Engineer: The surface to cover on this target, a DUF5659 domain-containing protein from Streptococcus, is a helix, the strands beside it and a short loop. The binder is a 79-residue helical minibinder. Each trial edits the best design so far, which I'll call the reference.

Target sequence: MTKEELLAFLESNRSKLKYYTVYLNQKALEQFAIGYFLDSKSNKFLVYEVTERQSLIEIAFFKNEEEAIEEVYDIVKYRCRI

Starting binder sequence: MLSRAQREIAERAERLVERIREAPDDPAVLAEAREIMALALRILPNPDLRRQIREADHENFDSDAALYLIKRIVFVASQ

The two are predicted to dock like this:
């Protein structure tokens, strides 16, 4: 899945995202954030979620961005029941 | 270092991820996911994973939930 495909999916489903905010290639500590960013320590893309208490949960690491994008897509489908 | 039990759950969960994608409506696949989740609660001490399993909608458990939680188990058990 490409970044553009994920963005189109999010725009098409904006009303279903509830209180979740999705960040592409960006680390955010906002409550209920879902996203990925390039982790400098591992040099891999880290997919994450942020809890209500603003705690970052590491979900998975991927070598390429497209894999991280696919994982974010799967998380959004699950969390937002799409 | 992984225990033998942790290695076995990781391998079992990895195989199940593929089965979930291939046959998402198969009740046997979802039943296996529930078994792996129950085992994970007993042997994987990760508090985020435990909360994620407990927060799942077990009455409306579907392939999206199974895929998410089983992939979480694979990740945690491989640490």
């Amino acid at each position: 899945m490409t970044k553009e495909e994920l963005l189109a999916f999010l725009e098409s489903n904006r009303s279903k995202l509830k209180y979740y905010t999705v960040y592409l290639n960006q680390k955010a500590l906002e409550q209920f954030a879902i996203g990925y960013f390039l982790d400098s320590k591992s040099n891999k893309f880290l997919v994450y979620e942020v809890t209500e208490r603003q705690s970052l949960i590491e979900i998975a690491f991927f070598k390429n961005e497209e894999e991280a994008i696919e994982e974010v897509y799967d998380i959004v489908k699950y969390r937002c029941r799409i | 270092m992984l225990s033998r039990a942790q290695r076995e759950i990781a391998e079992r969960a990895e195989r199940l991820v593929e089965r979930i994608r291939e046959a998402p409506d198969d009740p046997a696949v979802l039943a296996e996911a529930r078994e792996i989740m129950a085992l994970a609660l007993r042997i994987l001490p990760n508090p985020d994973l435990r909360r994620q399993i407990r927060e799942a909608d077990h009455e409306n458990f579907d392939s999206d939930a199974a895929l998410y939680l089983i992939k979480r188990i694979v990740f945690v058990a491989s640490q």

What holds the two together at the outset?

Analyst: Everything said here about binding comes from computed structure predictions, not from measurement. In the starting model, helix 4 of the binder does most of the work. Its K71 forms salt bridges with target E71 and D74, and its D64 forms one with target K77. Binder Y68 hydrogen-bonds to target E49 and R79 and also packs against I75 and Y78. Binder R72 hydrogen-bonds to the backbone of target E58 and I59, while F75 sits on the greasy strand residues I59, A60 and F61. From helix 3, binder D48 rests on target I57. So the target offers acids and bases on its helix, an aromatic Y78, and a hydrophobic strand.

Engineer: Trial 1 is A65E, in helix 4. How would you describe its impact on binding?

Analyst: Negative, most likely, and by a wide margin. A65 packs on target Y78, and with E65 the model no longer settles on a dependable arrangement. A plausible reason is size and charge: glutamate is much bulkier than alanine and brings a negative charge to a spot that held a small, nonpolar side chain. The reference stays as it was.

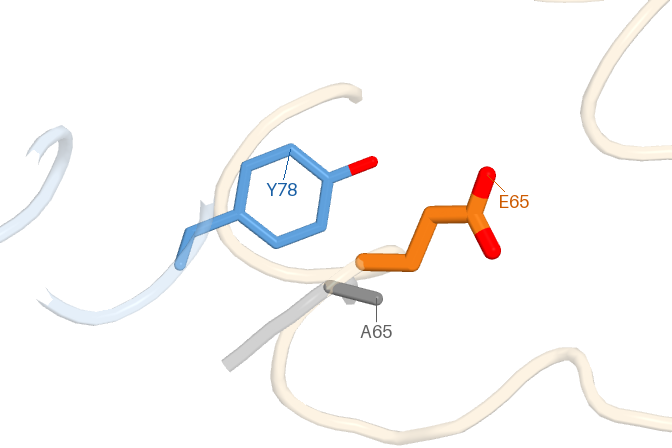
A65E in close-up, with the old side chain in gray, the new one in orange and target residue Y78 in blue. These views use one predicted model apiece and draw its polar contacts as dashes; the text counts only contacts that most of the models share.

Engineer: Trial 2 is R4P, near the start of helix 1. Would this variant bind the target better or worse than the reference?

Analyst: Better than the reference, by prediction. Neither R4 nor P4 has a lasting contact with the target, so the interface doesn't explain the gain. Any benefit would have to be indirect, and the contacts don't show what it is. R4P is carried forward.

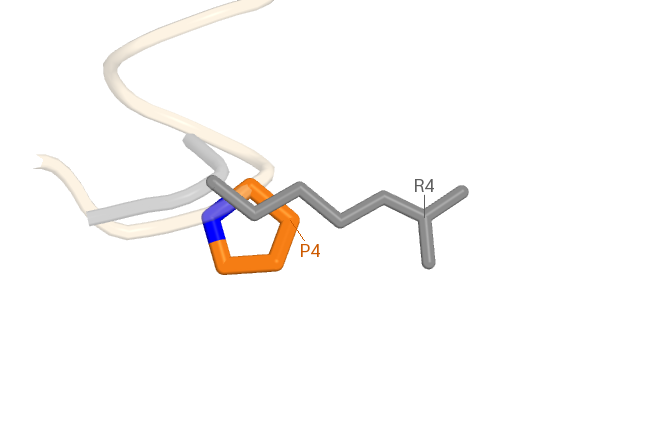
R4P in close-up, with no target residue close enough to be drawn.

Engineer: Trial 3 is Q52D, in helix 3. Would you kindly let me know whether it is predicted to be an improvement on the reference?

Analyst: No, a large step backward. Q52 only grazes target E49, I57 and I59, and the D52 variant yields no interface the prediction can stand behind. One possible reason is that the substitution places a negative charge near target E49, which is also negative. Since the original contact is so light, that remains tentative. Q52 is retained.

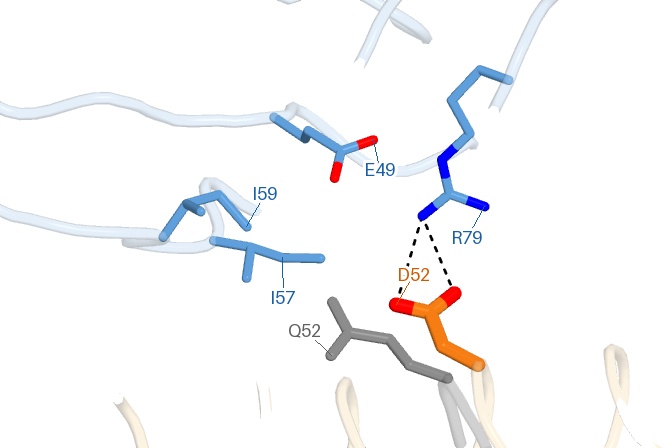
Q52D in close-up, with target residues E49, I57, I59 and R79.

Engineer: Trial 4 is D48N, also in helix 3. Does it reduce the binder's predicted affinity for the target?

Analyst: Yes, it is predicted to reduce it greatly. D48 packs on target I57, and once N48 replaces it the binding pose becomes unreliable. The two side chains are almost the same size, so the clear difference is the lost negative charge. Yet no charged partner on the target is seen for D48, so the contacts don't explain why that matters. D48 stays.

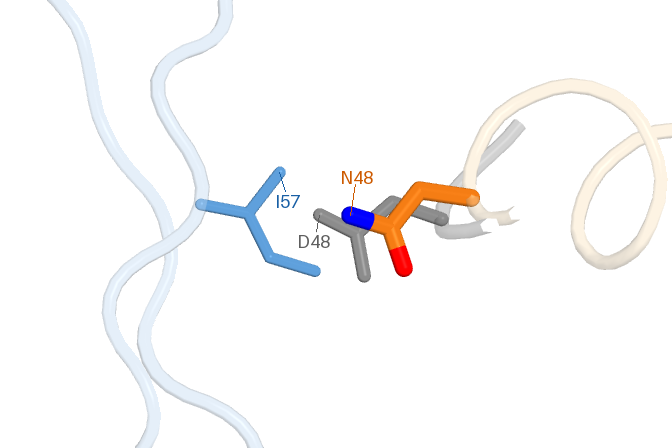
D48N in close-up, with target residue I57.

Engineer: Trial 5 combines A56H/D57N/D64E, the first two in a loop and the third in helix 4. Is this variant a stronger or weaker binder than the reference?

Analyst: Weaker by far, according to the model. In the reference, A56 lightly brushes target Y78, D57 forms a salt bridge with target R81, and D64 pairs with target K77 while packing on Y78. None of these can be placed with confidence in the variant. Losing the charge at D57 may contribute, because asparagine cannot form that salt bridge, but the three substitutions came together and the blame can't be divided. None is kept.

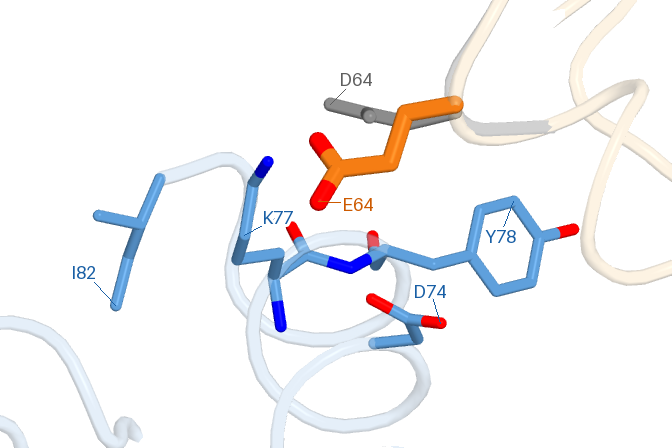
D64E from the triple variant, laid onto the earlier design's pose, with target residues D74, K77, Y78 and I82.

Engineer: Trial 6 returns to helix 3 with D48M. Relative to the reference, would it be expected to raise or lower binding to the target?

Analyst: Lower it, most likely, though the drop is smaller than with D48N. M48 still packs on target I57, as D48 does. Methionine is greasy and should suit isoleucine, so the visible contact gives no reason for the loss. What asparagine and methionine share is the missing negative charge, which hints that the acid matters here in some way the contacts don't reveal. D48 remains.

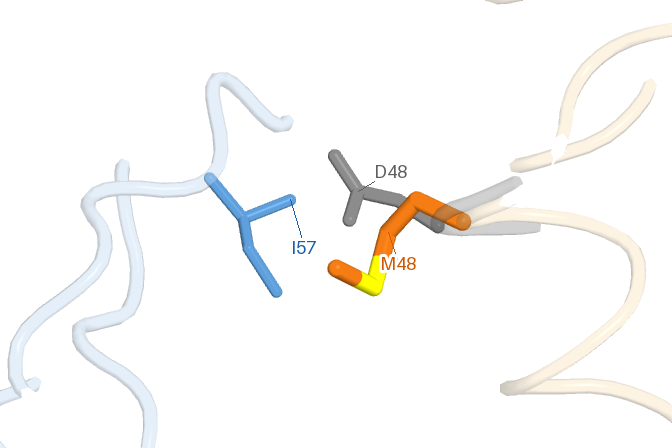
D48M in close-up, with target residue I57.

Engineer: Trial 7 is F75L, toward the end of helix 4. How would you describe its impact on binding?

Analyst: Strongly negative, most likely. F75 covers target I59, A60 and F61, and with L75 the predicted interface falls apart. Leucine is also hydrophobic, so greasiness alone seems not to be enough. The likely shortfall is the smaller, non-aromatic side chain, which offers less surface to this strand. F75 stays in place.

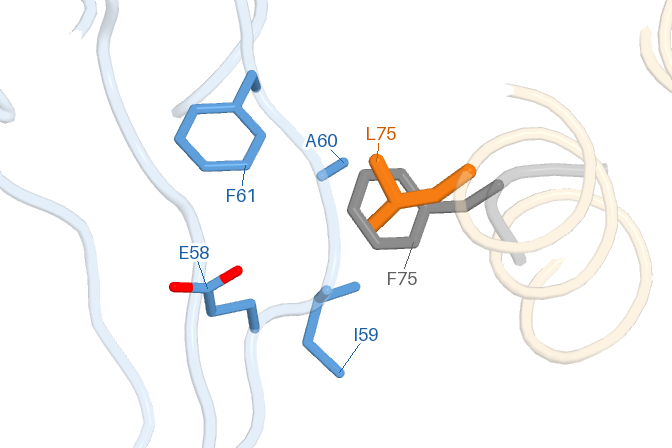
F75L in close-up, with target residues E58, I59, A60 and F61.

Engineer: Trial 8 combines D57R/K71L/R72K, one loop position and two in helix 4. Would this variant bind the target better or worse than the reference?

Analyst: Much worse than the reference, by prediction. D57 pairs with target R81, K71 with target E71 and D74, and R72 hydrogen-bonds to the backbone of target E58 and I59. The variant gives no trustworthy placement for any of them. The charges offer a likely reason: R57 would face R81 with the same sign, and L71 cannot pair with acids. How much each substitution costs, R72K included, can't be told from this trial. All three are dropped.

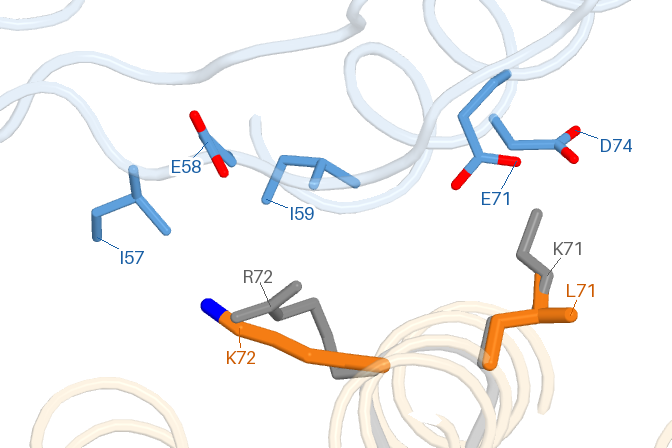
K71L and R72K from the triple variant, laid onto the earlier design's pose, with target residues I57, E58, I59, E71 and D74.

Engineer: Trial 9 combines K71R/R72N/F75Y, all in helix 4. Would you kindly let me know whether it is predicted to be an improvement on the reference?

Analyst: No, a large step backward. The salt bridges of K71, the backbone hydrogen bonds of R72 and the hydrophobic packing of F75 all lose their reliable positions. R71 keeps the positive charge and Y75 keeps the aromatic ring, so R72N, which gives up a long, charged side chain, is a reasonable suspect. That is only a suspicion, since nothing here separates the three. The reference is unchanged.

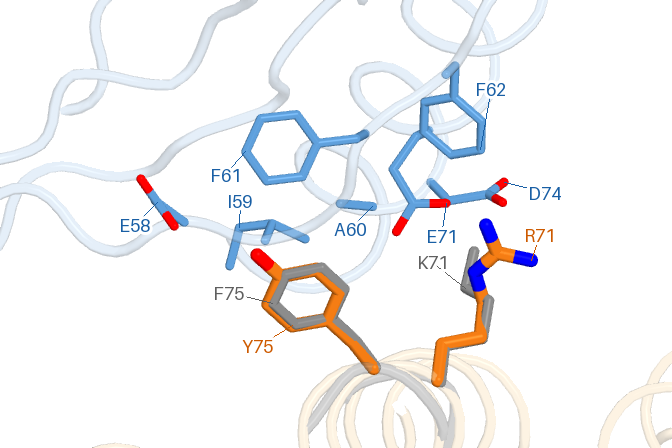
K71R and F75Y from the triple variant, laid onto the earlier design's pose, with target residues E58, I59, A60, F61, F62, E71 and D74.

Engineer: Trial 10 is D64N, in helix 4. Does it reduce the binder's predicted affinity for the target?

Analyst: No, it is predicted to raise it. D64 has a salt bridge with target K77 and packs on Y78. N64 gives up the salt bridge, being uncharged, but still packs on both residues. That suggests this salt bridge is dispensable, though the contacts don't show where the gain comes from. D64N joins R4P in the reference.

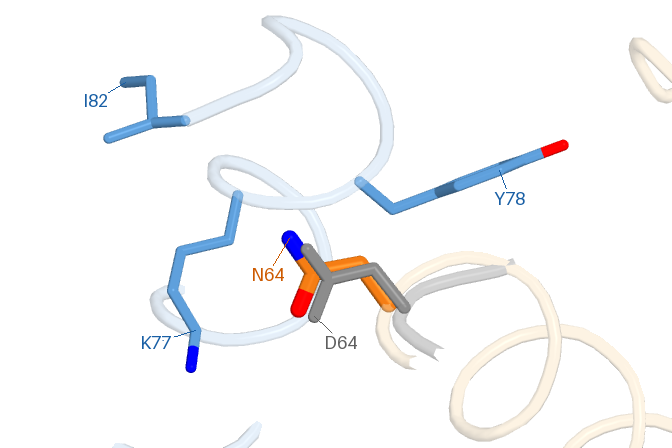
D64N in close-up, with target residues K77, Y78 and I82.

Engineer: Trial 11 is A23R, in a loop. Is this variant a stronger or weaker binder than the reference?

Analyst: Neither; the model puts it about on par. A23 has no lasting contact with the target, and the longer, positively charged R23 finds none either. A position this detached from the interface would be expected to have little direct influence. A23 is kept.

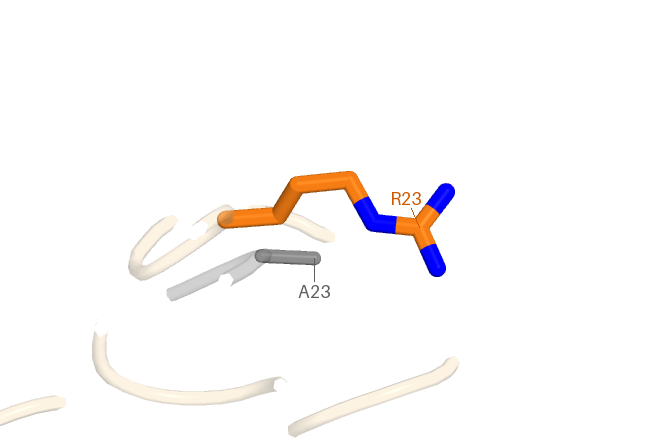
A23R in close-up, with no target residue close enough to be drawn.

Engineer: Trial 12 is D57L, in the loop before helix 4. Relative to the reference, would it be expected to raise or lower binding to the target?

Analyst: Lower it, most likely, and by a lot. D57 packs against target R81 and forms a salt bridge with it, whereas L57 leaves the model without a convincing pose. Leucine has no charge to offer an arginine, which is the probable reason. Here the substitution stands alone, so the loss can be assigned to position 57. D57 stays.

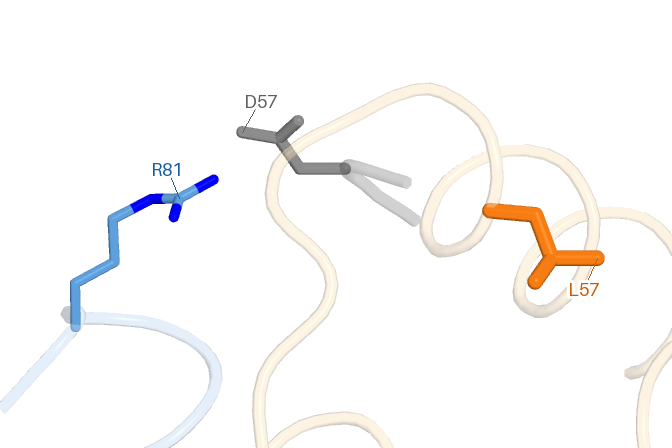
D57L, laid onto the earlier design's pose, with target residue R81.

Engineer: Trial 13 is K71A, in helix 4. How would you describe its impact on binding?

Analyst: Negative, most likely, and severely so. K71 makes salt bridges with target E71 and D74. A71 is short and uncharged, so it can make neither, and the predicted complex loses its definition. This is again a single substitution, and it points to the lysine itself as important. K71 remains.

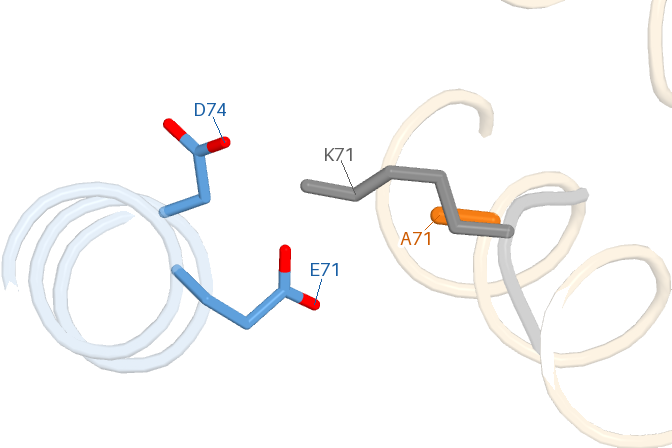
K71A, laid onto the earlier design's pose, with target residues E71 and D74.

Engineer: Trial 14 is R72G, next along the same helix. Would this variant bind the target better or worse than the reference?

Analyst: Far worse than the reference, by prediction. R72 hydrogen-bonds to the backbone of target E58 and I59 and packs on I59. G72 has no side chain to do either and keeps no steady contact. Binder N64 also loses its packing on target Y78, so the damage spreads beyond the edited position. Glycine also tends to loosen helices, which may add to the loss. R72 is retained.

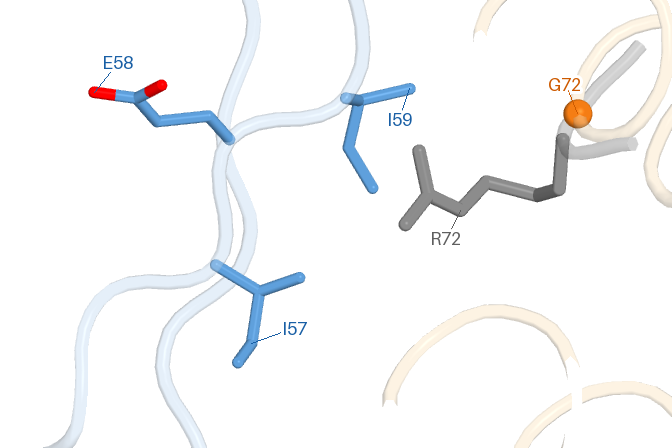
R72G in close-up, with target residues I57, E58 and I59.

Engineer: Trial 15 is L67V, in helix 4. Would you kindly let me know whether it is predicted to be an improvement on the reference?

Analyst: No, roughly equal. L67 and V67 both pack on target D74, and both are hydrophobic, differing modestly in size. Elsewhere, binder N64 gains a hydrogen bond to the backbone of target K77, while R72 loses the one to the backbone of E58. Those shifts may offset each other. L67 stays.

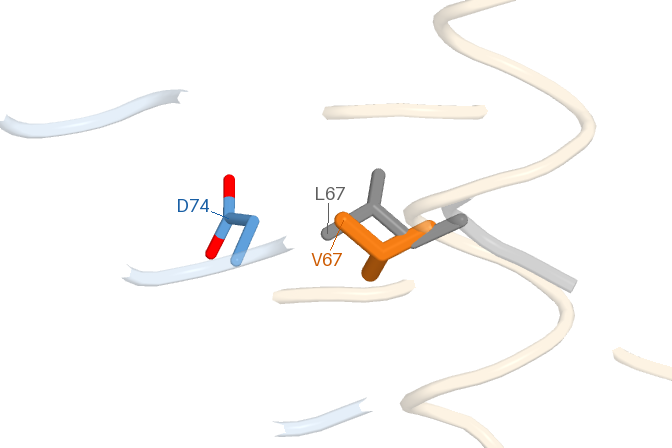
L67V in close-up, with target residue D74.

Engineer: Trial 16 combines E22Q/Q52D/L69F, in helices 1, 3 and 4. Does it reduce the binder's predicted affinity for the target?

Analyst: No, it is predicted to raise it greatly. Q52 merely skims target I57 and I59, but D52 forms a salt bridge with target R79. L69 has no steady contact, while F69 packs on target Y78, ring against ring-bearing residue. Position 22 touches nothing before or after. There is a cost: R72 loses its hydrogen bonds to the backbone of E58 and I59 and now lies near R79, which has the same charge. The new salt bridge and aromatic packing plausibly outweigh that. Q52D failed alone in an earlier reference, so its value seems to depend on context, and the three can't be credited separately. All are carried forward.

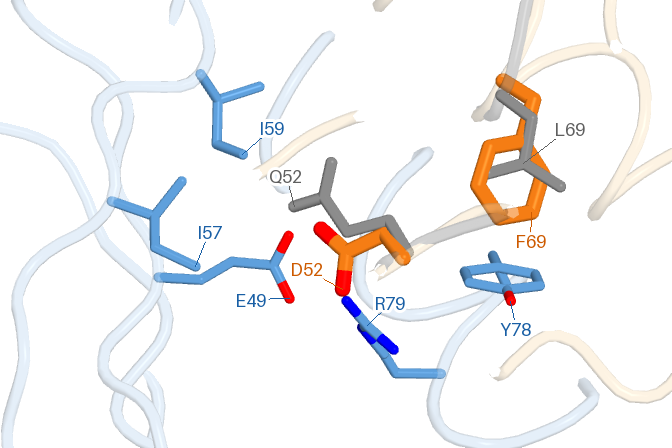
Q52D and L69F in close-up, with target residues E49, I57, I59, Y78 and R79.

Engineer: Which design is the overall best, then?

Analyst: The one from trial 16, which carries R4P, E22Q, Q52D, D64N and L69F. It is predicted to be far better than the starting design, with a confidently modelled interface.

Final binder sequence: MLSPAQREIAERAERLVERIRQAPDDPAVLAEAREIMALALRILPNPDLRRDIREADHENFDSNAALYFIKRIVFVASQ

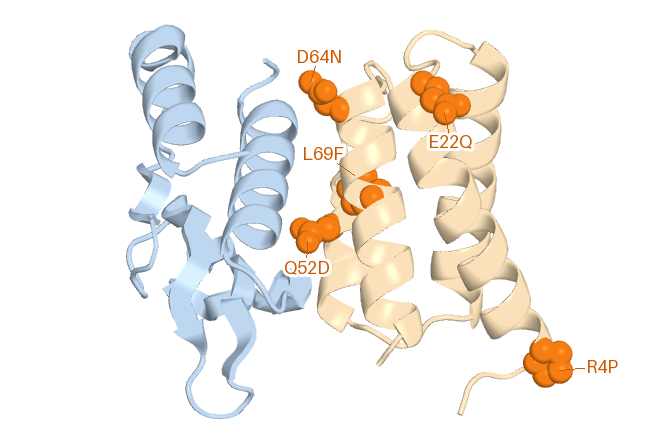
The whole final complex, with the target in pale blue, the binder in pale orange and the side chains that differ from the start as orange spheres.

Engineer: What does this target want from a binder?

Analyst: The predictions favor a helix 4 that matches the target's chemistry residue by residue. At position 71 they favor a lysine facing target E71 and D74; alanine is costly, and arginine was tried only alongside other substitutions. At position 75 they favor phenylalanine over the strand residues I59, A60 and F61, since leucine falls well short. Y68, never varied, keeps its contacts with E49, I75, Y78 and R79 and is sensibly left alone.

Around target Y78, they favor a small residue at 65 and asparagine rather than aspartate at 64. Phenylalanine at 69 looks promising, but it was seen only in combination. Position 67 tolerates leucine or valine.

Position 72 favors arginine over glycine, although its backbone hydrogen bonds are not essential, as the best design lacks them. In the loop, an acid at 57 suits target R81. In helix 3, aspartate is favored at 48 for reasons the contacts leave open, and aspartate at 52 can pair with R79, but only in the right company.

What to avoid is bulk with charge at 65, and the loss of charge at 57 or 71. Positions far from the target, such as 4 and 23, can help or do nothing, and the contacts can't say which in advance.